# Substitutions in a minibinder against a hemerythrin-like protein

The target was a hemerythrin-like domain-containing protein from Bacillota.

Target sequence: MDITNLRRQHSEIMSMAKYILDNIEKRTIHQNIQEIVKTMNVMAGKLKVHLMNEDEYLYPQLLNHSDAALQAFGRKYAEEMKEVTGAYADYKSRYNTTTKIENNIDGFNQETKQVFKVLANRIDREEKELYPLLG

Starting binder sequence: SREERIEALRREIVRAVAAGASSAELERLIRELIREFKALIDKHVEDAYAILELIEQTGQSSALEDEVERYIN

A model of the two together, with the target as the first chain:
């Protein structure tokens, strides 16, 4: 079990989220709309593998831990991460083509900020609260 | 499943043609079929990017990355 990939996935996902948010702030969505859609697909693929890594390797170790507090912490974090990835999947489904984004720029801007804030907060909690307990 | 919905739509279109359905009704059914097919392709694109992440995670060669990228472009 190696959390190096988990941390790399977090860093890459956050970098891609920043890329999309920067386009919203700078009002350059139209200029970069094809790359934005591709970036959303790359994020979804990385999130899928990230969840599989946590489900397959990280959470079983927490659930088998002798410390009951770590067991409860792992169950809570696993459930919350599934909710976050589900929210991302729903968001991507609504905005996964250039036409869908162009037809609702205001909704795209608002939902991107909302979903990416939830994702960022969750990643930050994993990095600062969950992963140190494993070490 | 989505594949089952696609098959059901294909059968519905064949039956509608045999029944003499209007051009407008056939167009509606075909647009629905196209929508389901696009959703299937979107899922496969996501899965392809998951393969790219697994290639990176396992330290595999860029030749495998190139193969996946050629398929999805």
């Amino acid at each position: 079990m190696d959390i190096t990939n988990l941390r790399r996935q977090h860093s890459e996902i956050m970098s891609m989220a920043k890329y999309i948010l920067d386009n919203i702030e700078k009002r350059t969505i139209h200029q970069n709309i094809q790359e934005i859609v591709k970036t959303m697909n790359v994020m979804a693929g990385k999130l899928k593998v990230h969840l599989m890594n946590e489900d397959e390797y990280l959470y079983p170790q927490l659930l088998n831990h002798s410390d009951a507090a770590l067991q409860a912490f792992g169950r809570k974090y696993a459930e919350e991460m599934k909710e976050v990835t589900g929210a991302y999947a729903d968001y991507k489904s609504r905005y996964n083509t250039t036409t869908k984004i162009e037809n609702n720029i205001d909704g795209f801007n608002q939902e991107t900020k909302q979903v990416f804030k939830v994702l960022a907060n969750r990643i930050d909690r994993e990095e600062k609260e969950l992963y140190p307990l494993l070490g | 499943s989505r594949e089952e919905r696609i098959e059901a739509l294909r059968r519905e279109i064949v039956r509608a043609v045999a029944a003499g359905a209007s051009s407008a009704e056939l167009e509606r059914l075909i647009r629905e079929l196209i929508r389901e097919f696009k959703a299937l392709i979107d899922k496969h694109v996501e899965d392809a990017y998951a393969i790219l992440e697994l290639i990176e995670q396992t330290g595999q060669s860029s030749a495998l990355e190139d193969e996946v990228e050629r398929y999805i472009n």

All complexes here were modeled, and the outcomes drawn from them are predictions rather than measurements.

## Glu46Gln and Leu54Glu

The first mutant paired Glu46Gln with Leu54Glu and ranked lower than the starting binder, which remained the template. On the binder's third helix, Glu46 had rested against target Ala44 and formed a salt bridge with Lys48, while binder Leu54 had covered target Val49. The mutant could not be placed reliably, possibly because it removed one useful charge and put another beside a hydrophobic side chain.

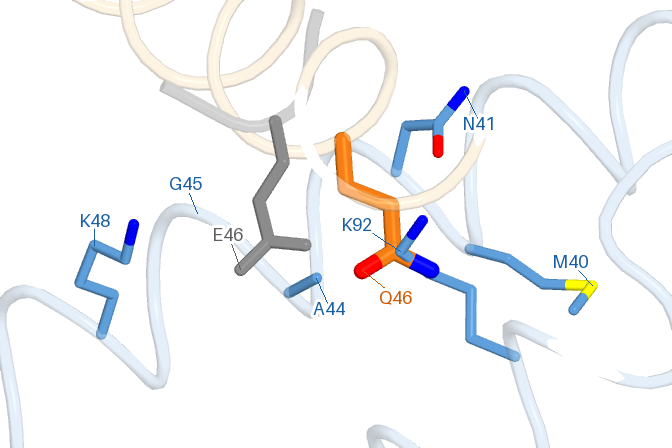
Glu46Gln overlaid on the template's pose, with the old side chain in gray, the new one in orange, and target residues including Ala44 and Lys48 in blue. Here and below, any dashes link polar atoms that lie close in one sampled model; only those that persist from model to model count as bonds in the text.

## Asp47Ala and Tyr49Asp

Combining Asp47Ala with Tyr49Asp was predicted to be damaging. In the template, Asp47 made another salt bridge to target Lys48, and the binder's Tyr49 lay against target Asn41 and Val42. Alanine cannot form that bridge, and aspartate offers little of a ring's packing surface. Either loss might explain why no dependable binding arrangement emerged.

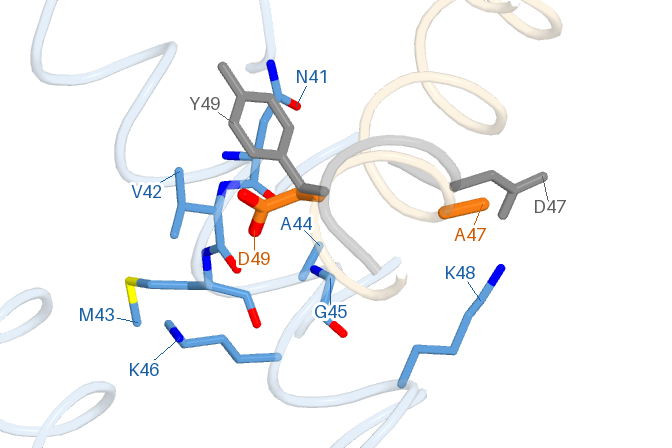
Asp47Ala and Tyr49Asp superimposed on the template's pose, near target Asn41, Val42 and Lys48.

## Glu46Asp and Ala50Lys

The mutant carrying Glu46Asp and Ala50Lys ranked lower, and its position on the target was uncertain. Aspartate kept the charge that had paired with target Lys48 but shortened its reach. Binder Ala50 had sat against target Gly45, where the lack of a side chain lets helices approach closely, so a long, charged lysine may have been hard to accommodate.

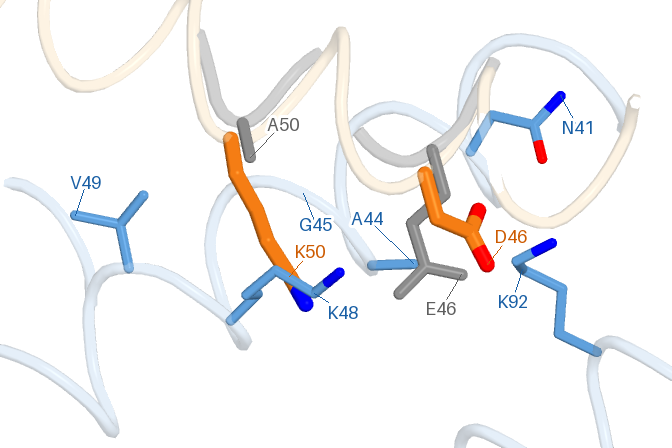
Glu46Asp and Ala50Lys laid over the template's pose, with target Ala44, Gly45 and Lys48.

## Leu40Ala

Leu40Ala was predicted to be tolerated, leaving the ranking about the same. Neither leucine nor alanine at this binder loop position made a lasting contact with the target, which probably explains why trimming it mattered little. The substitution was not carried forward.

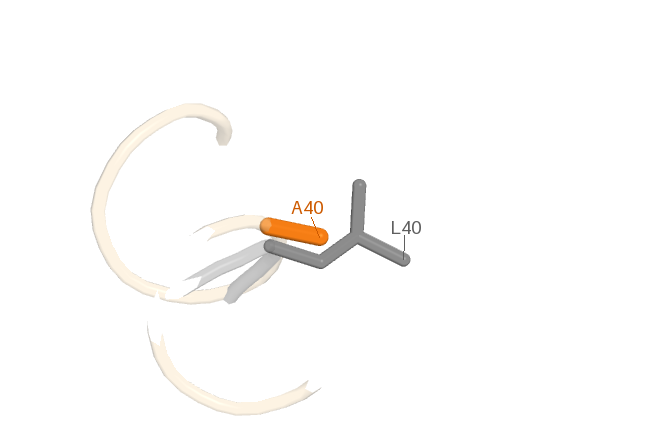
Leu40Ala, with no target residue close enough to show.

## Asp47Asn and Glu53His

With Asp47Asn and Glu53His, the binder ranked below the template. Its Glu53, on the third helix, had formed salt bridges with target Arg8 and Lys46, hydrogen-bonded to Gln9, and packed against Gln9, Lys46 and Val49. Histidine removed the negative charge there, while asparagine removed one facing target Lys48. The resulting complex was poorly defined, and the two effects could not be separated.

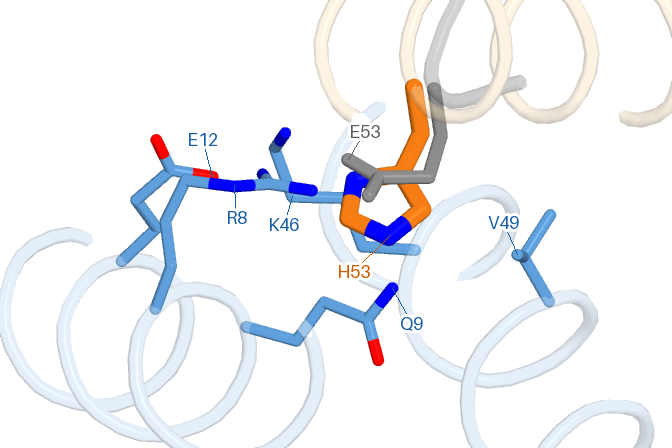
Glu53His overlaid on the template's pose, among target Arg8, Gln9 and Lys46.

## Ala50Leu and Leu54Glu

Ala50Leu together with Leu54Glu was predicted to be damaging, and the model gave no trustworthy placement. The original residues had met target Gly45 and Val49, respectively. Leucine may have crowded the glycine, and glutamate is a poor partner for valine. Both mutants containing Leu54Glu had now ranked lower, although neither tested it alone.

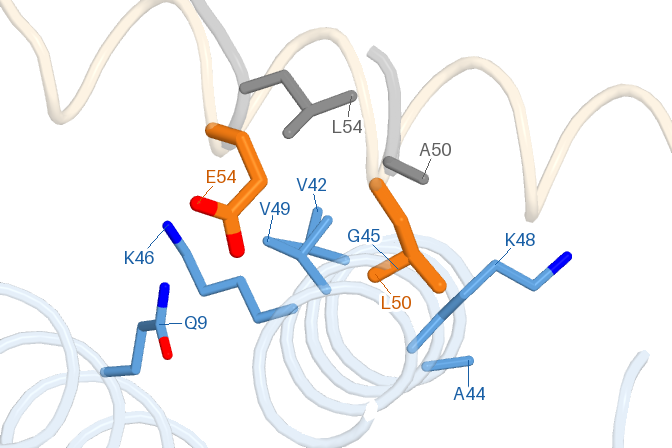
Ala50Leu and Leu54Glu set onto the template's pose, beside target Gly45 and Val49.

## Glu53Val

On its own, Glu53Val lowered the ranking. Valine could in principle pack against target Val49, but it cannot replace the salt bridges to Arg8 and Lys46 or the hydrogen bond to Gln9. The mutant found no clear seat on the target, suggesting that hydrophobic contact was not enough at this position.

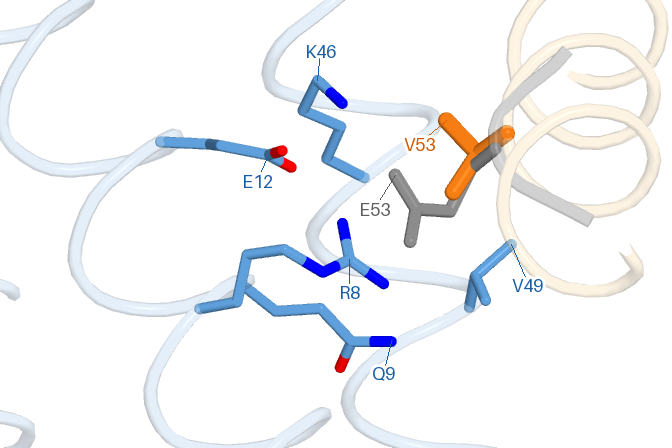
Glu53Val with target Arg8, Gln9, Lys46 and Val49.

## Asp42Thr and Tyr49Leu

The pairing of Asp42Thr and Tyr49Leu ranked lower. Asp42, in a binder loop, had hydrogen-bonded to target Asn96, and threonine might not reproduce that geometry. Leucine kept binder position 49 hydrophobic but lacked the flat ring that had lain against target Asn41 and Val42. The modeled complex was too uncertain to reveal what either new residue touched.

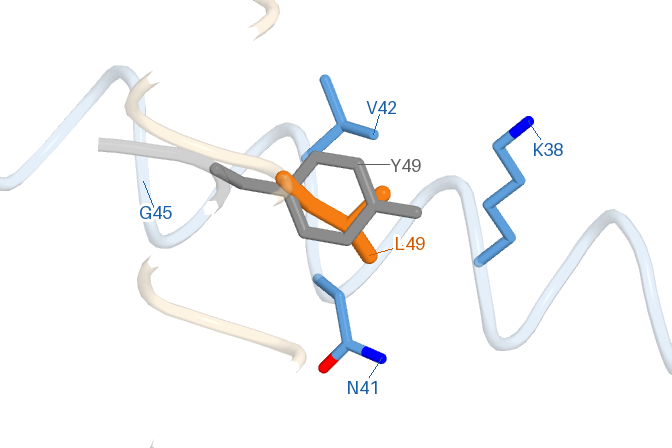
Tyr49Leu superimposed on the template's pose, next to target Asn41 and Val42.

## Ala50Val and Glu56Lys

Ala50Val plus Glu56Lys was predicted to be tolerated, ranking about level with the template, which was kept. Binder Val50 leaned on target Lys48, where alanine had met Gly45. Further along the third helix, Glu56 had formed salt bridges with target Arg8 and Lys46 while sitting near the like-charged Glu12. Lysine reversed this, bridging to Glu12 and approaching the two positive residues, while still packing against Arg8.

Elsewhere, binder Val45 and Glu46 lost their packing against target Asn41 and Ala44, and binder Asp47 lost its bridge to target Lys48. The new contacts may have offset these losses.

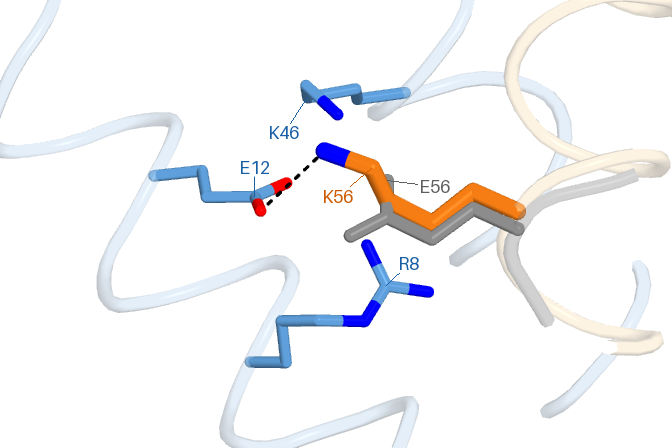
Glu56Lys with target Arg8, Glu12 and Lys46.

## Val45Tyr and Gln57Arg

Introducing Val45Tyr and Gln57Arg was predicted to be damaging and left the binder's placement unresolved. On the third helix, Val45 had touched target Asn41, while binder Gln57 had packed against target Asn5 and hydrogen-bonded to Gln9 and Asn53. Both replacements were larger, and arginine's side chain cannot accept hydrogen bonds as glutamine's can, so either crowding or mismatched polarity could have contributed.

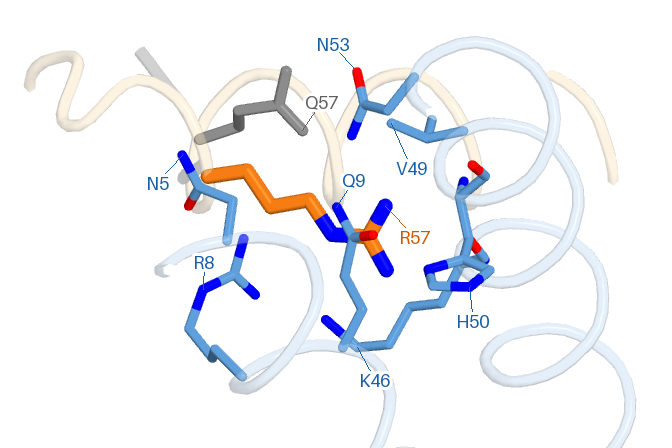
Gln57Arg laid over the template's pose, near target Asn5, Gln9 and Asn53.

## Glu46Asp and Tyr49Leu

Glu46Asp and Tyr49Leu, each seen earlier with a different partner, ranked lower together. Both shortened a binder side chain, one that had reached target Ala44 and Lys48 and one that had covered target Asn41 and Val42. Reduced reach was a plausible cause, but there was no reliable complex in which to check it.

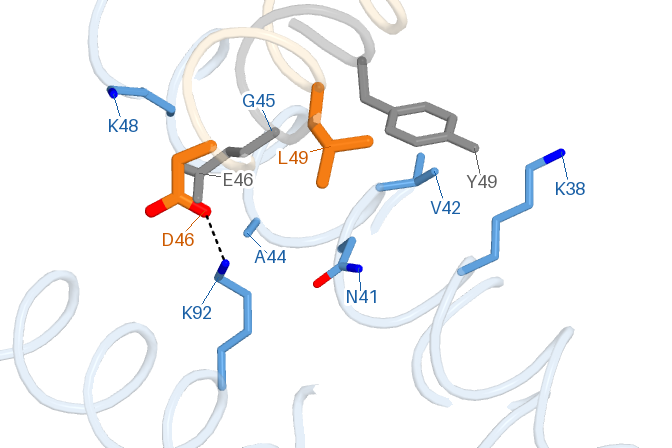
Glu46Asp and Tyr49Leu with target Asn41, Val42, Ala44 and Lys48.

## Glu53Gln

The single substitution Glu53Gln was predicted to be damaging. Glutamine has nearly the shape of glutamate and can still make hydrogen bonds, yet the mutant had no well-defined binding mode. Alongside the histidine and valine results, this pointed to the negative charge itself. Pairing with target Arg8 and Lys46 apparently outweighed any repulsion from the target's nearby Glu12.

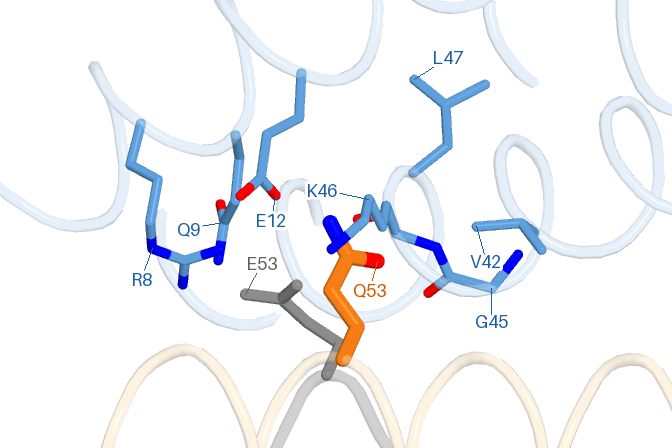
Glu53Gln overlaid on the template's pose, with target Arg8, Gln9, Glu12 and Lys46.

## Tyr49Trp and Glu56Ser

A lower ranking followed Tyr49Trp and Glu56Ser, with the binder's orientation in doubt. Tryptophan preserved aromatic character, but its wider rings may have fitted poorly against target Asn41 and Val42. Serine, short and neutral, could not keep the salt bridges to target Arg8 and Lys46, nor offer the alternative bridge to Glu12 that lysine had made.

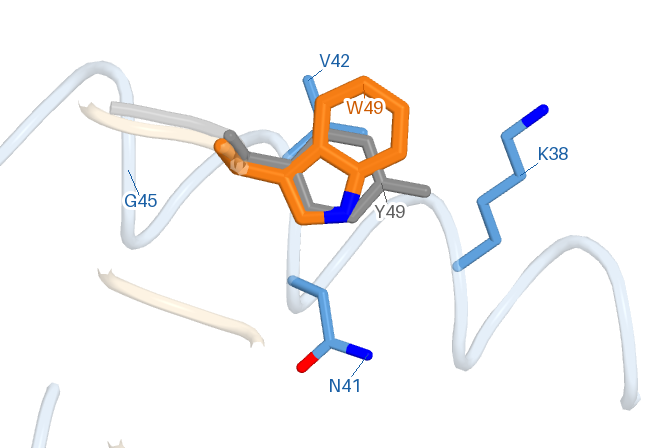
Tyr49Trp with target Lys38, Asn41, Val42 and Gly45.

## Arg10Met

Arg10Met ranked higher, and this mutant became the template. Position 10 lay on the binder's first helix, where neither arginine nor methionine held a consistent contact with the target. The substitution exchanged a positive charge for a flexible hydrophobic side chain, but the contacts in this model did not explain the gain.

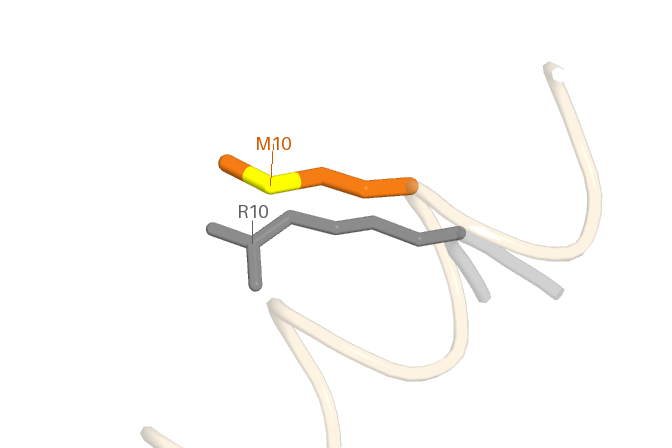
Arg10Met, with no target residue near enough to be drawn.

## Gln57Leu

Made on the template containing Met10, Gln57Leu was predicted to be damaging. Leucine is similar to glutamine in size but has no amide to hydrogen-bond with target Gln9 and Asn53, and the mutant could not be positioned with any certainty. This polar patch seemed to prefer a neutral hydrogen-bonding partner, a reading that also fitted the earlier arginine mutant.

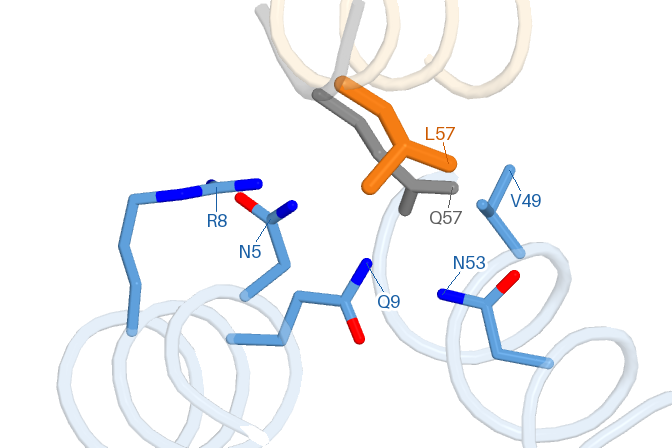
Gln57Leu with target Asn5, Gln9 and Asn53.

## Tyr49His

Tyr49His ranked far lower than the template, and no convincing complex emerged. Histidine's smaller, more polar ring probably could not replace tyrosine's packing against target Asn41 and Val42. Mutants with aspartate, leucine or tryptophan here had also ranked lower, but each had a second substitution. This one isolated the position.

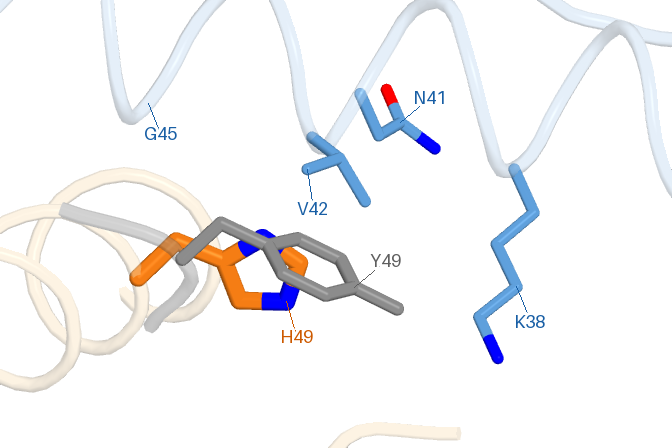
Tyr49His set onto the template's pose, beside target Asn41 and Val42.

## Ile6Leu and His44Ser

Ile6Leu with His44Ser was predicted to be strongly advantageous, and both were carried forward. Neither binder position 6, in the first helix, nor position 44, in a loop, touched the target consistently before or after. The contacts changed elsewhere: binder Glu7 gained a salt bridge to target Lys48 and packed against Lys48 and Met52, while binder Asp42 lost its hydrogen bond to target Asn96. The pair may have helped the first helix settle against the target, though neither substitution could be credited alone.

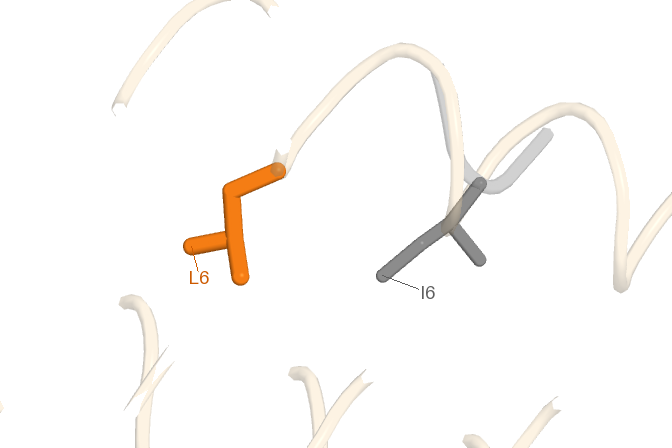
Ile6Leu with the previous binder laid onto the new pose, and no target residue close enough to show.

## The final design

The best design carried Ile6Leu, Arg10Met and His44Ser. It ranked far higher than the starting binder, and its interface was predicted with confidence.

Final binder sequence: SREERLEALMREIVRAVAAGASSAELERLIRELIREFKALIDKSVEDAYAILELIEQTGQSSALEDEVERYIN

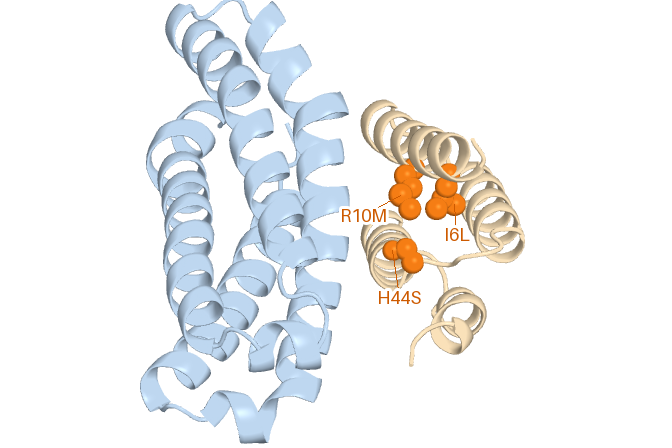
The whole final complex, with the target in pale blue, the binder in pale orange, and the side chains changed by Ile6Leu, Arg10Met and His44Ser as orange spheres.

## What this target wants from a binder

The predictions favored preserving the binding face of the third helix. Single substitutions gave the clearest support for three binder residues: a negatively charged Glu53 for target Arg8 and Lys46, the Tyr49 ring for target Asn41 and Val42, and the Gln57 amide for target Gln9 and Asn53.

Paired substitutions offered weaker support for a small residue at binder position 50, opposite target Gly45, and for hydrophobic residues at 45 and 54. They also suggested keeping the acids at 46 and 47, which in the final model paired with target Lys92 and Lys48, respectively. Binder position 56 faced mixed charges and accepted lysine, at least alongside Ala50Val.

The final model also used the binder's first helix. Its Glu7, Met10, Arg11 and Val14 gathered around target Met52, a contact that Met10 had not shown when first introduced. Binder Arg11 formed salt bridges with target Asp55 and Glu56, binder Arg15 paired with the same glutamate, and binder Ala18 touched target Tyr57. This suggested a preference for nonpolar packing flanked by complementary charges, although of these binder positions only 10 was varied.

Overall, the predictions argued against neutralizing binder position 53, replacing Tyr49 or making position 57 hydrophobic, and more tentatively against long side chains at 50 or an acid at 54. They favored keeping that face intact and adding Met10 and the Leu6 and Ser44 pair, all at positions outside the starting interface.